Substitutions in a minibinder against probable endonuclease 4

A loop tyrosine, with a leucine beside it and an aspartate nearby, marked the binding site on probable endonuclease 4 from the Bacteroidota/Chlorobiota group. All structures were modelled, and every effect on binding came from a calculation on the interface, with nothing measured experimentally.

Target sequence: MMLGAHTSMAGGLHTAVTRSQTFGGTALQIFSKNNNRWAAPLLSDQAIQQWQSALADSPIPLAAVAIHDSYLINLCSPDEQTLARSIDAFLDEHHRAQQLGVRLLNFHPGAACGRDPESAIALVAENINRTHEATTGFNTISVIETTAGQGTTLGWRFQEIAAIIAQIDDQSRVGVCLDTCHVFAAGYDIRTERGYREMMEEFDALIGLERLLLFHLNDSKAALGTRVDRHEHIGKGKIGEEAFRALMSDERFANVPMVIETPKGKEMAEDIENLNLLRSFVPSALLTP

Starting minibinder: SLIVLFEQFDYRSERLLQAQQILPAFPEPAQRTIREFGAAAARLADRMLAEIREHARKGGGRPLSRAERRFERRAGAEMDRLFDAFDAWEDRQ

Predicted starting complex, target first:
């Protein structure tokens, strides 16, 4: 079982690995740099070495590590300067992922901001293709996250994600992250085991389960279909525990990394509680000594 | 601790960062307001990260000094004021 939390890189990337051991993490998601800036210093050889050593000393396999890209990036921004900065930053994220040996680079597809959605989807795909062409031979997978659809954000319908992927030249370099809060807010009613299965059937039909490379496990403060992106602690939001029981017992995803992005508090106590609850949903038959 | 404070900052900054991502979707006066909040958040993040680096350089793992505890309290209060103000502003939009 690859289960962990998004963990801060403050103090150095390697310290995120060390702190994740506090909650017994076997997966990890980080930002590769300070989110509040477009640019960051190059990764030093020392930083990369410390990262590699920390992972090697941890129960976290490299395959269970994801980088979340900067929230500043919008690959279809109608503002020319923001778009240019986004393209450069997205390329930089791929370079950082490659240097750290991280295969999974998670990102939100973008927000149309008044652009026609079909044109926005095409532009997102174009900028992914451009990035892949500039990173020929990289192992990095550009992992498109399902979104809540807040405002003009793309990717809240599986059809939109499928439309992006259909325009990707090298489809071996693209995958999908499913966020439970986002799909619920977008209108996929996963509150029951049946609703969970129906959502996964639609995902499989439109995108394909083989492209599902990462889960974000978040409950929702907002109700079904509101398209409001507000994470909540597992079982304490509008989704409830049944969806997470179904997901944690789904053998198809036993080797897919899962991370929480739930609210942060003091001393990582909330992460411990959420992860312990999620672990309690794993059937005894899937727990191996 | 300084790192735990920054984790709270990181979590709370998501909404403001997302607003910056979709900046063109806002009317011009709102764009200016969002940029100002973004600049303030970026400056606070820089100071917090610098303080974390300095604490580590002086032998991380030791208790915070009086000056470091003062920084933690002030940075925490500034973080709360900044994101509380942004959240209130965003709710009115």
């Amino acid at each position: 079982m690859m289960l962990g939390a998004h963990t801060s890189m403050a103090g150095g990337l390697h310290t995120a690995v060390t702190r994740s051991q506090t909650f017994g993490g076997t997966a990890l998601q980080i930002f590769s740099k300070n989110n509040n800036r477009w640019a960051a210093p190059l990764l030093s050889d020392q930083a990369i070495q410390q990262w590699q050593s920390a992972l090697a000393d941890s129960p976290i396999p490299l395959a269970a590590v994801a980088i979340h890209d900067s929230y500043l990036i919008n690959l279809c921004s109608p503002d020319e300067q923001t778009l240019a900065r986004s393209i450069d930053a997205f390329l930089d994220e791929h370079h950082r992922a490659q240097q750290l040996g991280v295969r999974l680079l998670n990102f939100h597809p973008g927000a149309a901001c008044g652009r026609d959605p079909e044109s926005a989807i095409a532009l997102v795909a174009e900028n992914i293709n451009r990035t892949h062409e500039a990173t020929t031979g990289f192992n990095t997978i550009s992992v498109i996250e399902t979104t809540a659809g807040q405002g003009t954000t793309l990717g809240w319908r599986f059809q939109e994600i499928a439309a992006i992927i259909a325009q990707i030249d090298d489809q071996s370099r693209v995958g999908v992250c499913l966020d439970t809060c986002h799909v619920f807010a977008a209108g996929y009613d996963i509150r029951t085991e049946r609703g969970y299965r129906e959502m996964m059937e639609e995902f499989d039909a439109l995108i394909g389960l083989e492209r599902l490379l990462l889960f974000h496990l978040n409950d929702s403060k907002a109700a079904l279909g509101t398209r409001v992106d507000r994470h909540e602690h597992i079982g304490k939001g509008k989704i409830g525990e049944e969806a997470f029981r179904a997901l944690m017992s789904d053998e198809r995803f036993a080797n897919v990394p899962m991370v929480i992005e739930t609210p942060k508090g003091k001393e990582m106590a909330e992460d411990i509680e959420n992860l312990n609850l999620l672990r309690s949903f794993v059937p005894s038959a899937l727990l191996t000594p | 601790s300084l790192i735990v404070l920054f984790e709270q900052f990181d979590y709370r900054s998501e909404r403001l960062l997302q607003a910056q991502q979709i900046l063109p979707a806002f009317p011009e006066p709102a764009q200016r307001t969002i940029r100002e909040f973004g600049a303030a958040a970026a400056r606070l993040a820089d100071r917090m990260l610098a303080e974390i680096r300095e604490h580590a350089r002086k032998g991380g793992g030791r208790p915070l000094s009086r000056a470091e505890r003062r920084f933690e309290r002030r940075a925490g209060a500034e973080m709360d004021r900044l994101f509380d103000a942004f959240d209130a502003w965003e709710d009115r939009q």

The 93-residue binder laid its first helix across that tyrosine, target Tyr71, while its second helix met target Ala10, Asn34, Asn36 and Arg37. Each candidate carried substitutions in the binder and was compared with the reference, the best design up to that point.

Phe6Trp with Leu17Met, both in the first helix, gave a poorer predicted binder than the start. Trp6 stayed against target Ala10 and added a hydrogen bond to target Ser8, but binder Glu7 lost its bond to that serine's backbone. Met17 kept target Asn36 and Tyr71 while losing the leucine's contacts with Asn35 and Leu72.

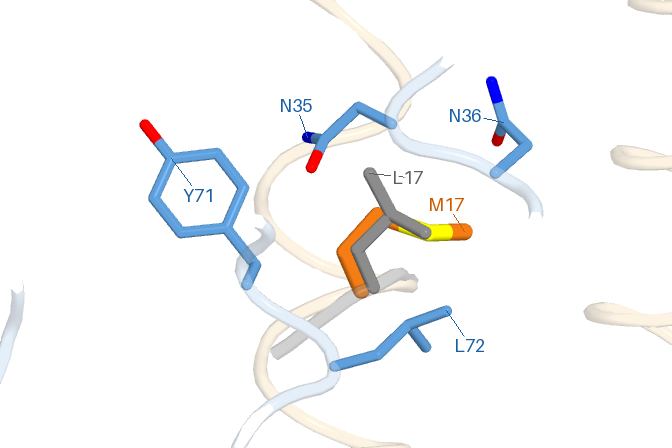
Leu17Met, with the old side chain gray, the new one orange, and target Asn35, Asn36, Tyr71 and Leu72 blue. Throughout, dashed lines are the polar contacts of just the one model drawn; the discussion ignores those that don't recur across predictions.

Glu7Leu with Ala42His scored far below the start. Glu7 had bonded to the target's Ser8 backbone and paired with Arg19, which a leucine side chain cannot do. In the second helix, Ala42 had rested against target Asn36 and Arg37, where histidine may have been too bulky. The complex could not be modelled reliably, so both explanations remained inferences.

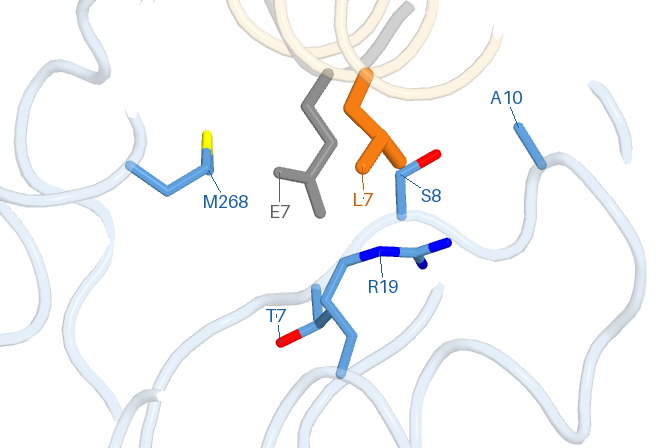
Glu7Leu near target Ser8, Ala10 and Arg19.

Ser13Lys was predicted to be severely damaging. The serine, midway along the first helix, had only grazed target Asn36. The lysine found no lasting partner and the binder sat differently, suggesting that a long, charged side chain did not fit the original arrangement.

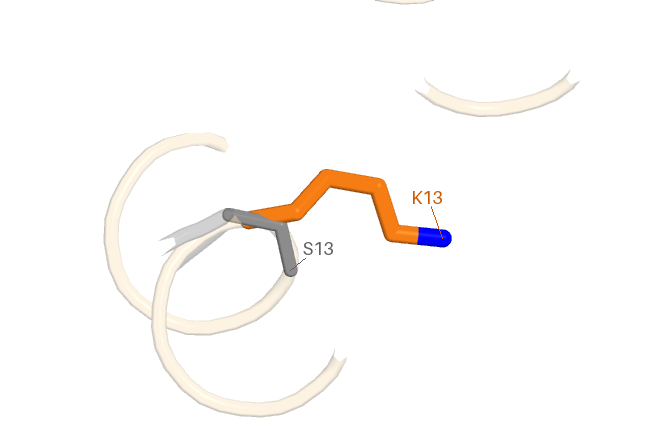
Ser13Lys, with the old binder laid onto the new pose.

Asp10Glu with Arg43Trp scored above the start and became the reference. Longer by a methylene, Glu10 kept the contact with target Phe31 and reached target Ser8 to pack and hydrogen-bond there. Binder Ile3 also gained target Ala10. Position 43 only brushed target Arg37 before and after, so the visible changes lay in the first helix, although neither substitution was tested alone.

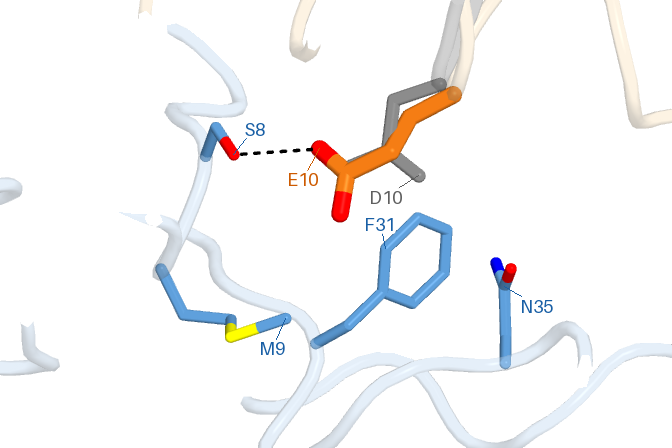
Asp10Glu beside target Ser8, Met9, Phe31 and Asn35.

The candidate with Glu7Tyr and Gln21Phe was expected to be a much weaker binder. Tyr7 hydrogen-bonded to target Arg19 but gave up the Ser8 backbone bond. Phe21 spread onto target Gly110, Ala111 and Thr153 while losing the glutamine's bonds to the Tyr71 and Ile73 backbone. Aromatic packing apparently did not make up for these polar contacts.

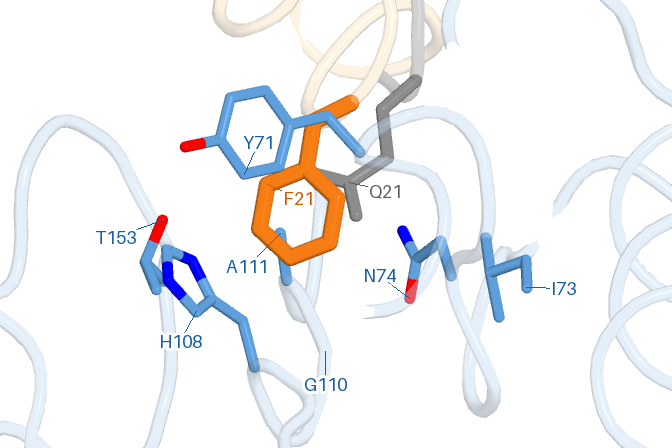
Gln21Phe among target Tyr71, Ile73, Asn74, Ala111 and Thr153.

Leu17Tyr with Asp46Leu was a far poorer predicted binder, with no dependable placement on the target. Leu17 had nestled among target Asn35, Asn36, Tyr71 and Leu72, a space perhaps too tight for tyrosine. Leucine at 46 removed the charge that had linked the second helix to target Arg37.

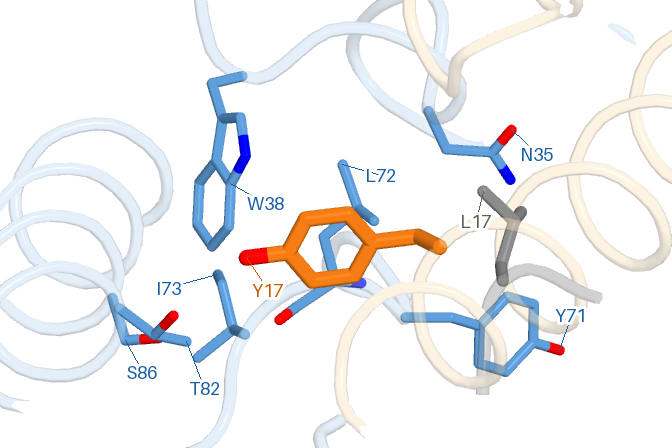
Leu17Tyr laid onto the earlier pose, near target Asn35, Trp38, Tyr71 and Leu72.

Leu5Ala scored far below the reference and left the binder's position uncertain. Leu5 had made no consistent contact with the target, so the interface did not explain the result. It may have supported the binder's own fold.

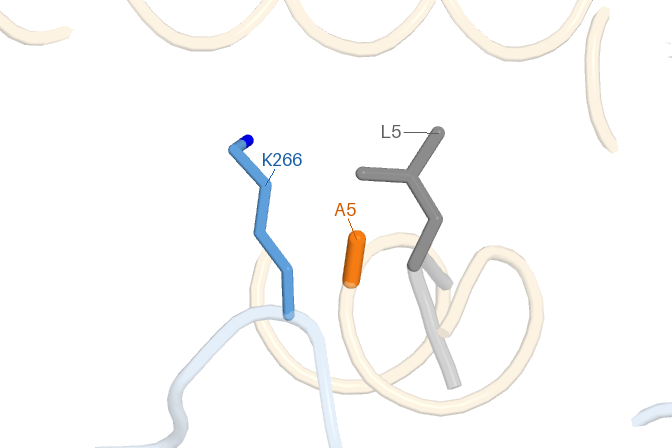
Leu5Ala laid onto the earlier pose, near target Lys266.

Together, Phe6Ala and Arg15Met were predicted to be very damaging, and no trustworthy complex emerged. Alanine removed the ring that had covered target Ala10. Methionine removed a positive charge close to target Arg230, in principle a relief, but Arg15 had also packed against that residue. Either loss could have mattered.

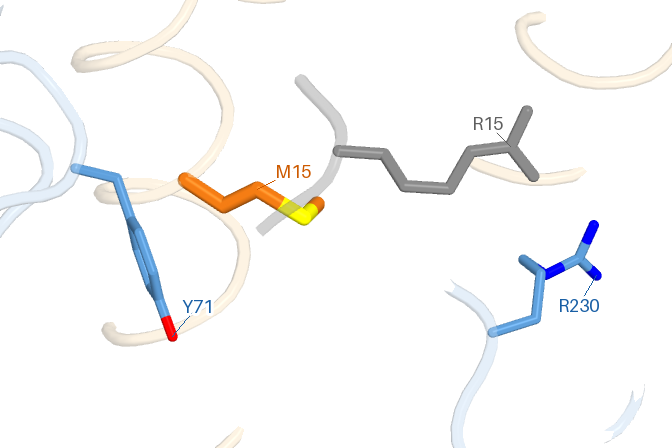
Arg15Met laid onto the earlier pose, near target Tyr71 and Arg230.

Glu10Gln with Arg15Lys produced a much poorer predicted binder. Gln10 lost the hydrogen bond to target Ser8 and scarcely reached Phe31, while Lys15 no longer held against target Arg230. Binder Glu7, Gln8 and Tyr11 also lost contacts, suggesting that chemically modest changes had loosened this stretch of helix.

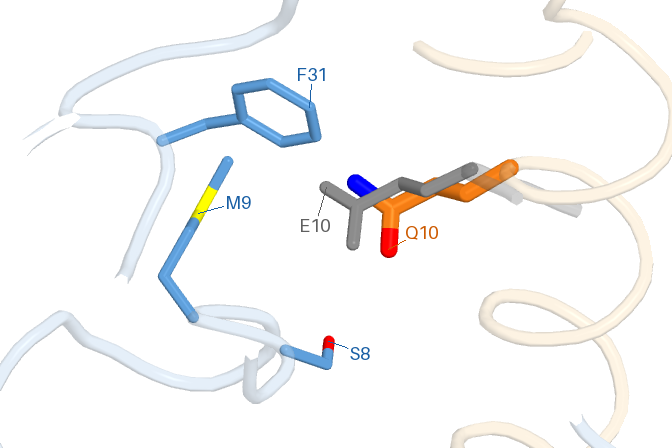
Glu10Gln beside target Ser8, Met9 and Phe31.

Arg15Glu with Leu49Asn scored below the reference. Glu15 turned the like-charge pairing with target Arg230 into a salt bridge. In the second helix, however, Asn49 hardly met target Ala10 and Asn34, where leucine had packed, and binder Ile3 and Glu10 lost packing too. Those losses plausibly outweighed the new bridge.

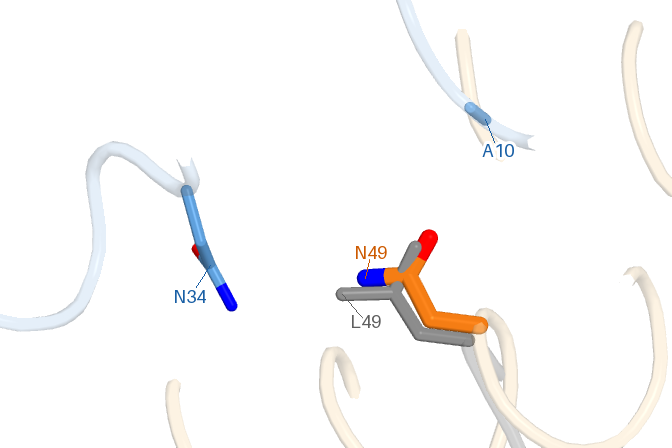
Leu49Asn beside target Ala10 and Asn34.

Glu14Thr was predicted to be advantageous and was carried forward. Threonine still lay against target Tyr71 but placed no negative charge beside target Asp229. Relief of that repulsion was the likely benefit, even though binder Val4 lost its contact with target Glu267.

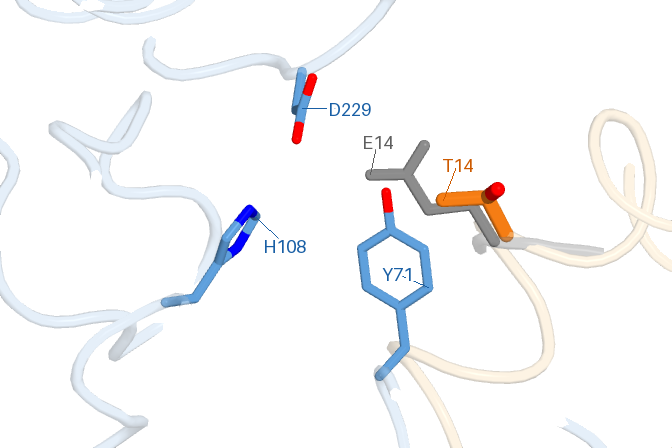
Glu14Thr near target Tyr71, His108 and Asp229.

With Ile3Glu and Leu17Thr, the next candidate was expected to be a far weaker binder. Glu3 retained target Ala10 and Arg19 but lost Gly11. Thr17 touched only target Tyr71, leaving Asn35, Asn36 and Leu72, and was probably too short to span the two loops. Its share of the loss was not isolated.

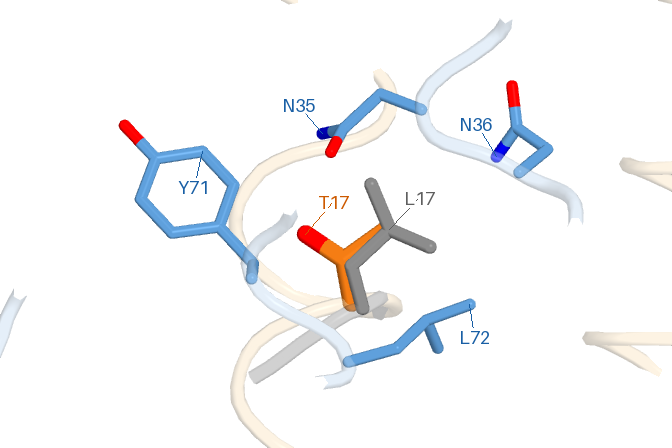
Leu17Thr among target Asn35, Asn36, Tyr71 and Leu72.

Val4Asp with Ile22Gln made a better predicted binder, which became the reference. Val4 had touched target Lys266, whereas Asp4 formed a salt bridge with target Arg19 and bonded to the Glu267 backbone. At the helix's other end, Gln22 kept target Ala111, left Cys113, and hydrogen-bonded to Thr152, Thr153 and the backbone of Gln150 and Thr152. Binder Glu7 also regained its starting salt bridge with target Arg19. Both ends appeared to suit polar side chains, though their contributions were not separated.

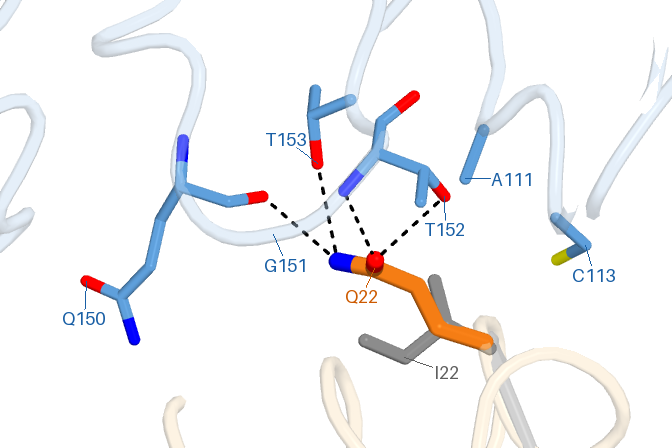
Ile22Gln near target Ala111, Cys113, Gln150, Thr152 and Thr153.

Gln20Glu with Glu90Asn scored about level with the reference and was not kept. Glu20 lay against target Leu72 as the glutamine had. Asn90, in the third helix, lost a salt bridge to target Arg230, suggesting that the bridge mattered little or that its loss was offset.

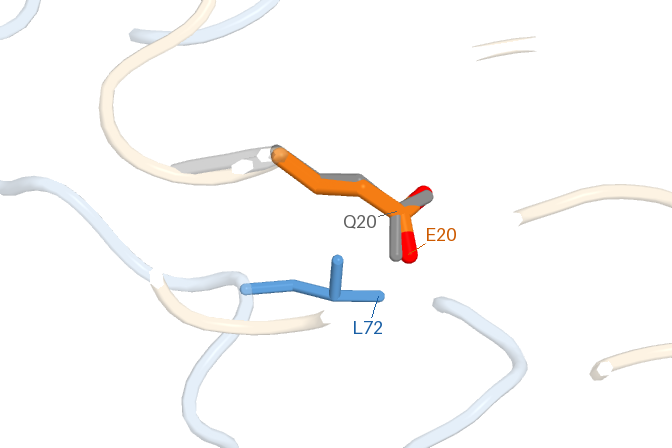
Gln20Glu beside target Leu72.

Glu7Asp was predicted to be tolerated, with little change, and the reference stood. Aspartate lost the bond to the target's Ser8 backbone but kept the packing on Ser8 and Lys264 and the salt bridge with Arg19, still near the like charge of Asp271. The backbone bond therefore seemed dispensable while an acid remained here.

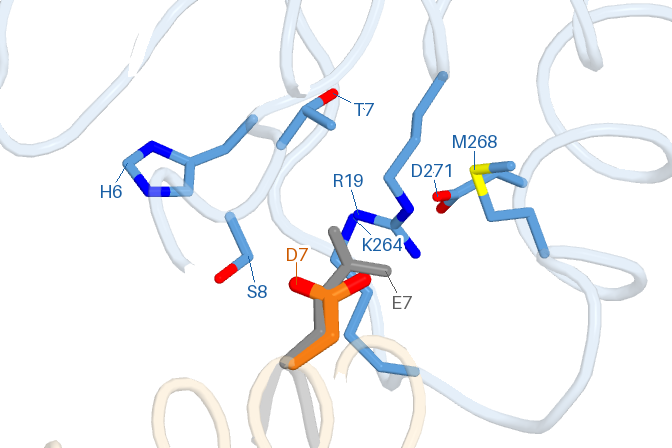
Glu7Asp near target Ser8, Arg19, Lys264 and Asp271.

Thr14Phe left predicted binding about the same and was not adopted. The ring kept target Tyr71 and added His108 and Asp229. Meanwhile binder Gln18 traded target Tyr71 and Asp229 for Gln150, and binder Gln21 lost packing on target Ile73. These changes may have cancelled, and like threonine, phenylalanine brought no charge near target Asp229.

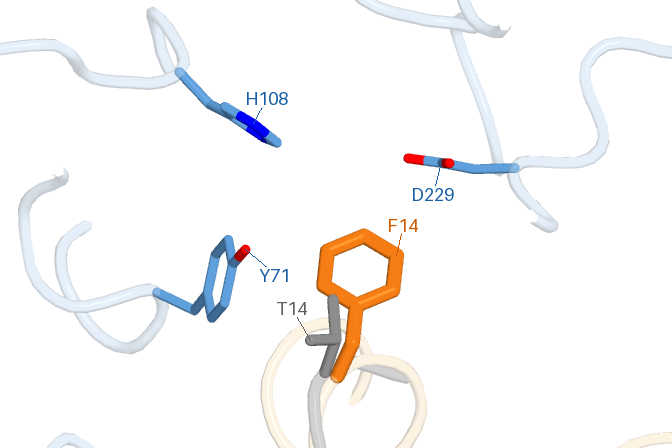
Thr14Phe near target Tyr71, His108 and Asp229.

The best design carried Val4Asp, Asp10Glu, Glu14Thr, Ile22Gln and Arg43Trp. It was a far better predicted binder than the start, with a confidently modelled interface.

Final sequence: SLIDLFEQFEYRSTRLLQAQQQLPAFPEPAQRTIREFGAAAAWLADRMLAEIREHARKGGGRPLSRAERRFERRAGAEMDRLFDAFDAWEDRQ

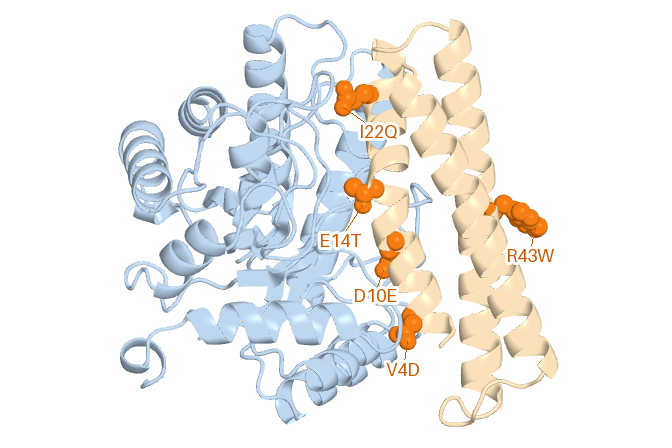
The final complex, with the target pale blue, the binder pale orange, and side chains that differ from the start as orange spheres.

Overall, the predictions favored a first helix that matched the target's polar groups along its length. That meant acids at binder positions 4 and 7 facing target Arg19, glutamate at 10 reaching target Ser8, and glutamines at 21 and 22 bonding to the target's loops. Position 14 did best uncharged, whether small or aromatic, against target Tyr71. The favored designs also kept nonpolar packing, with binder Leu17 between the target's Asn35 and Tyr71 loops and binder Phe6 and Leu49 on target Ala10, along with binder Asp46 opposite target Arg37.

The predictions argued most directly against glutamate at 14, lysine at 13 and alanine in place of binder Leu5. On the less certain evidence of paired substitutions, they also disfavored replacing binder Leu17 or Arg15, removing the acids at 7 and 10, shrinking Phe6, or making position 49 polar.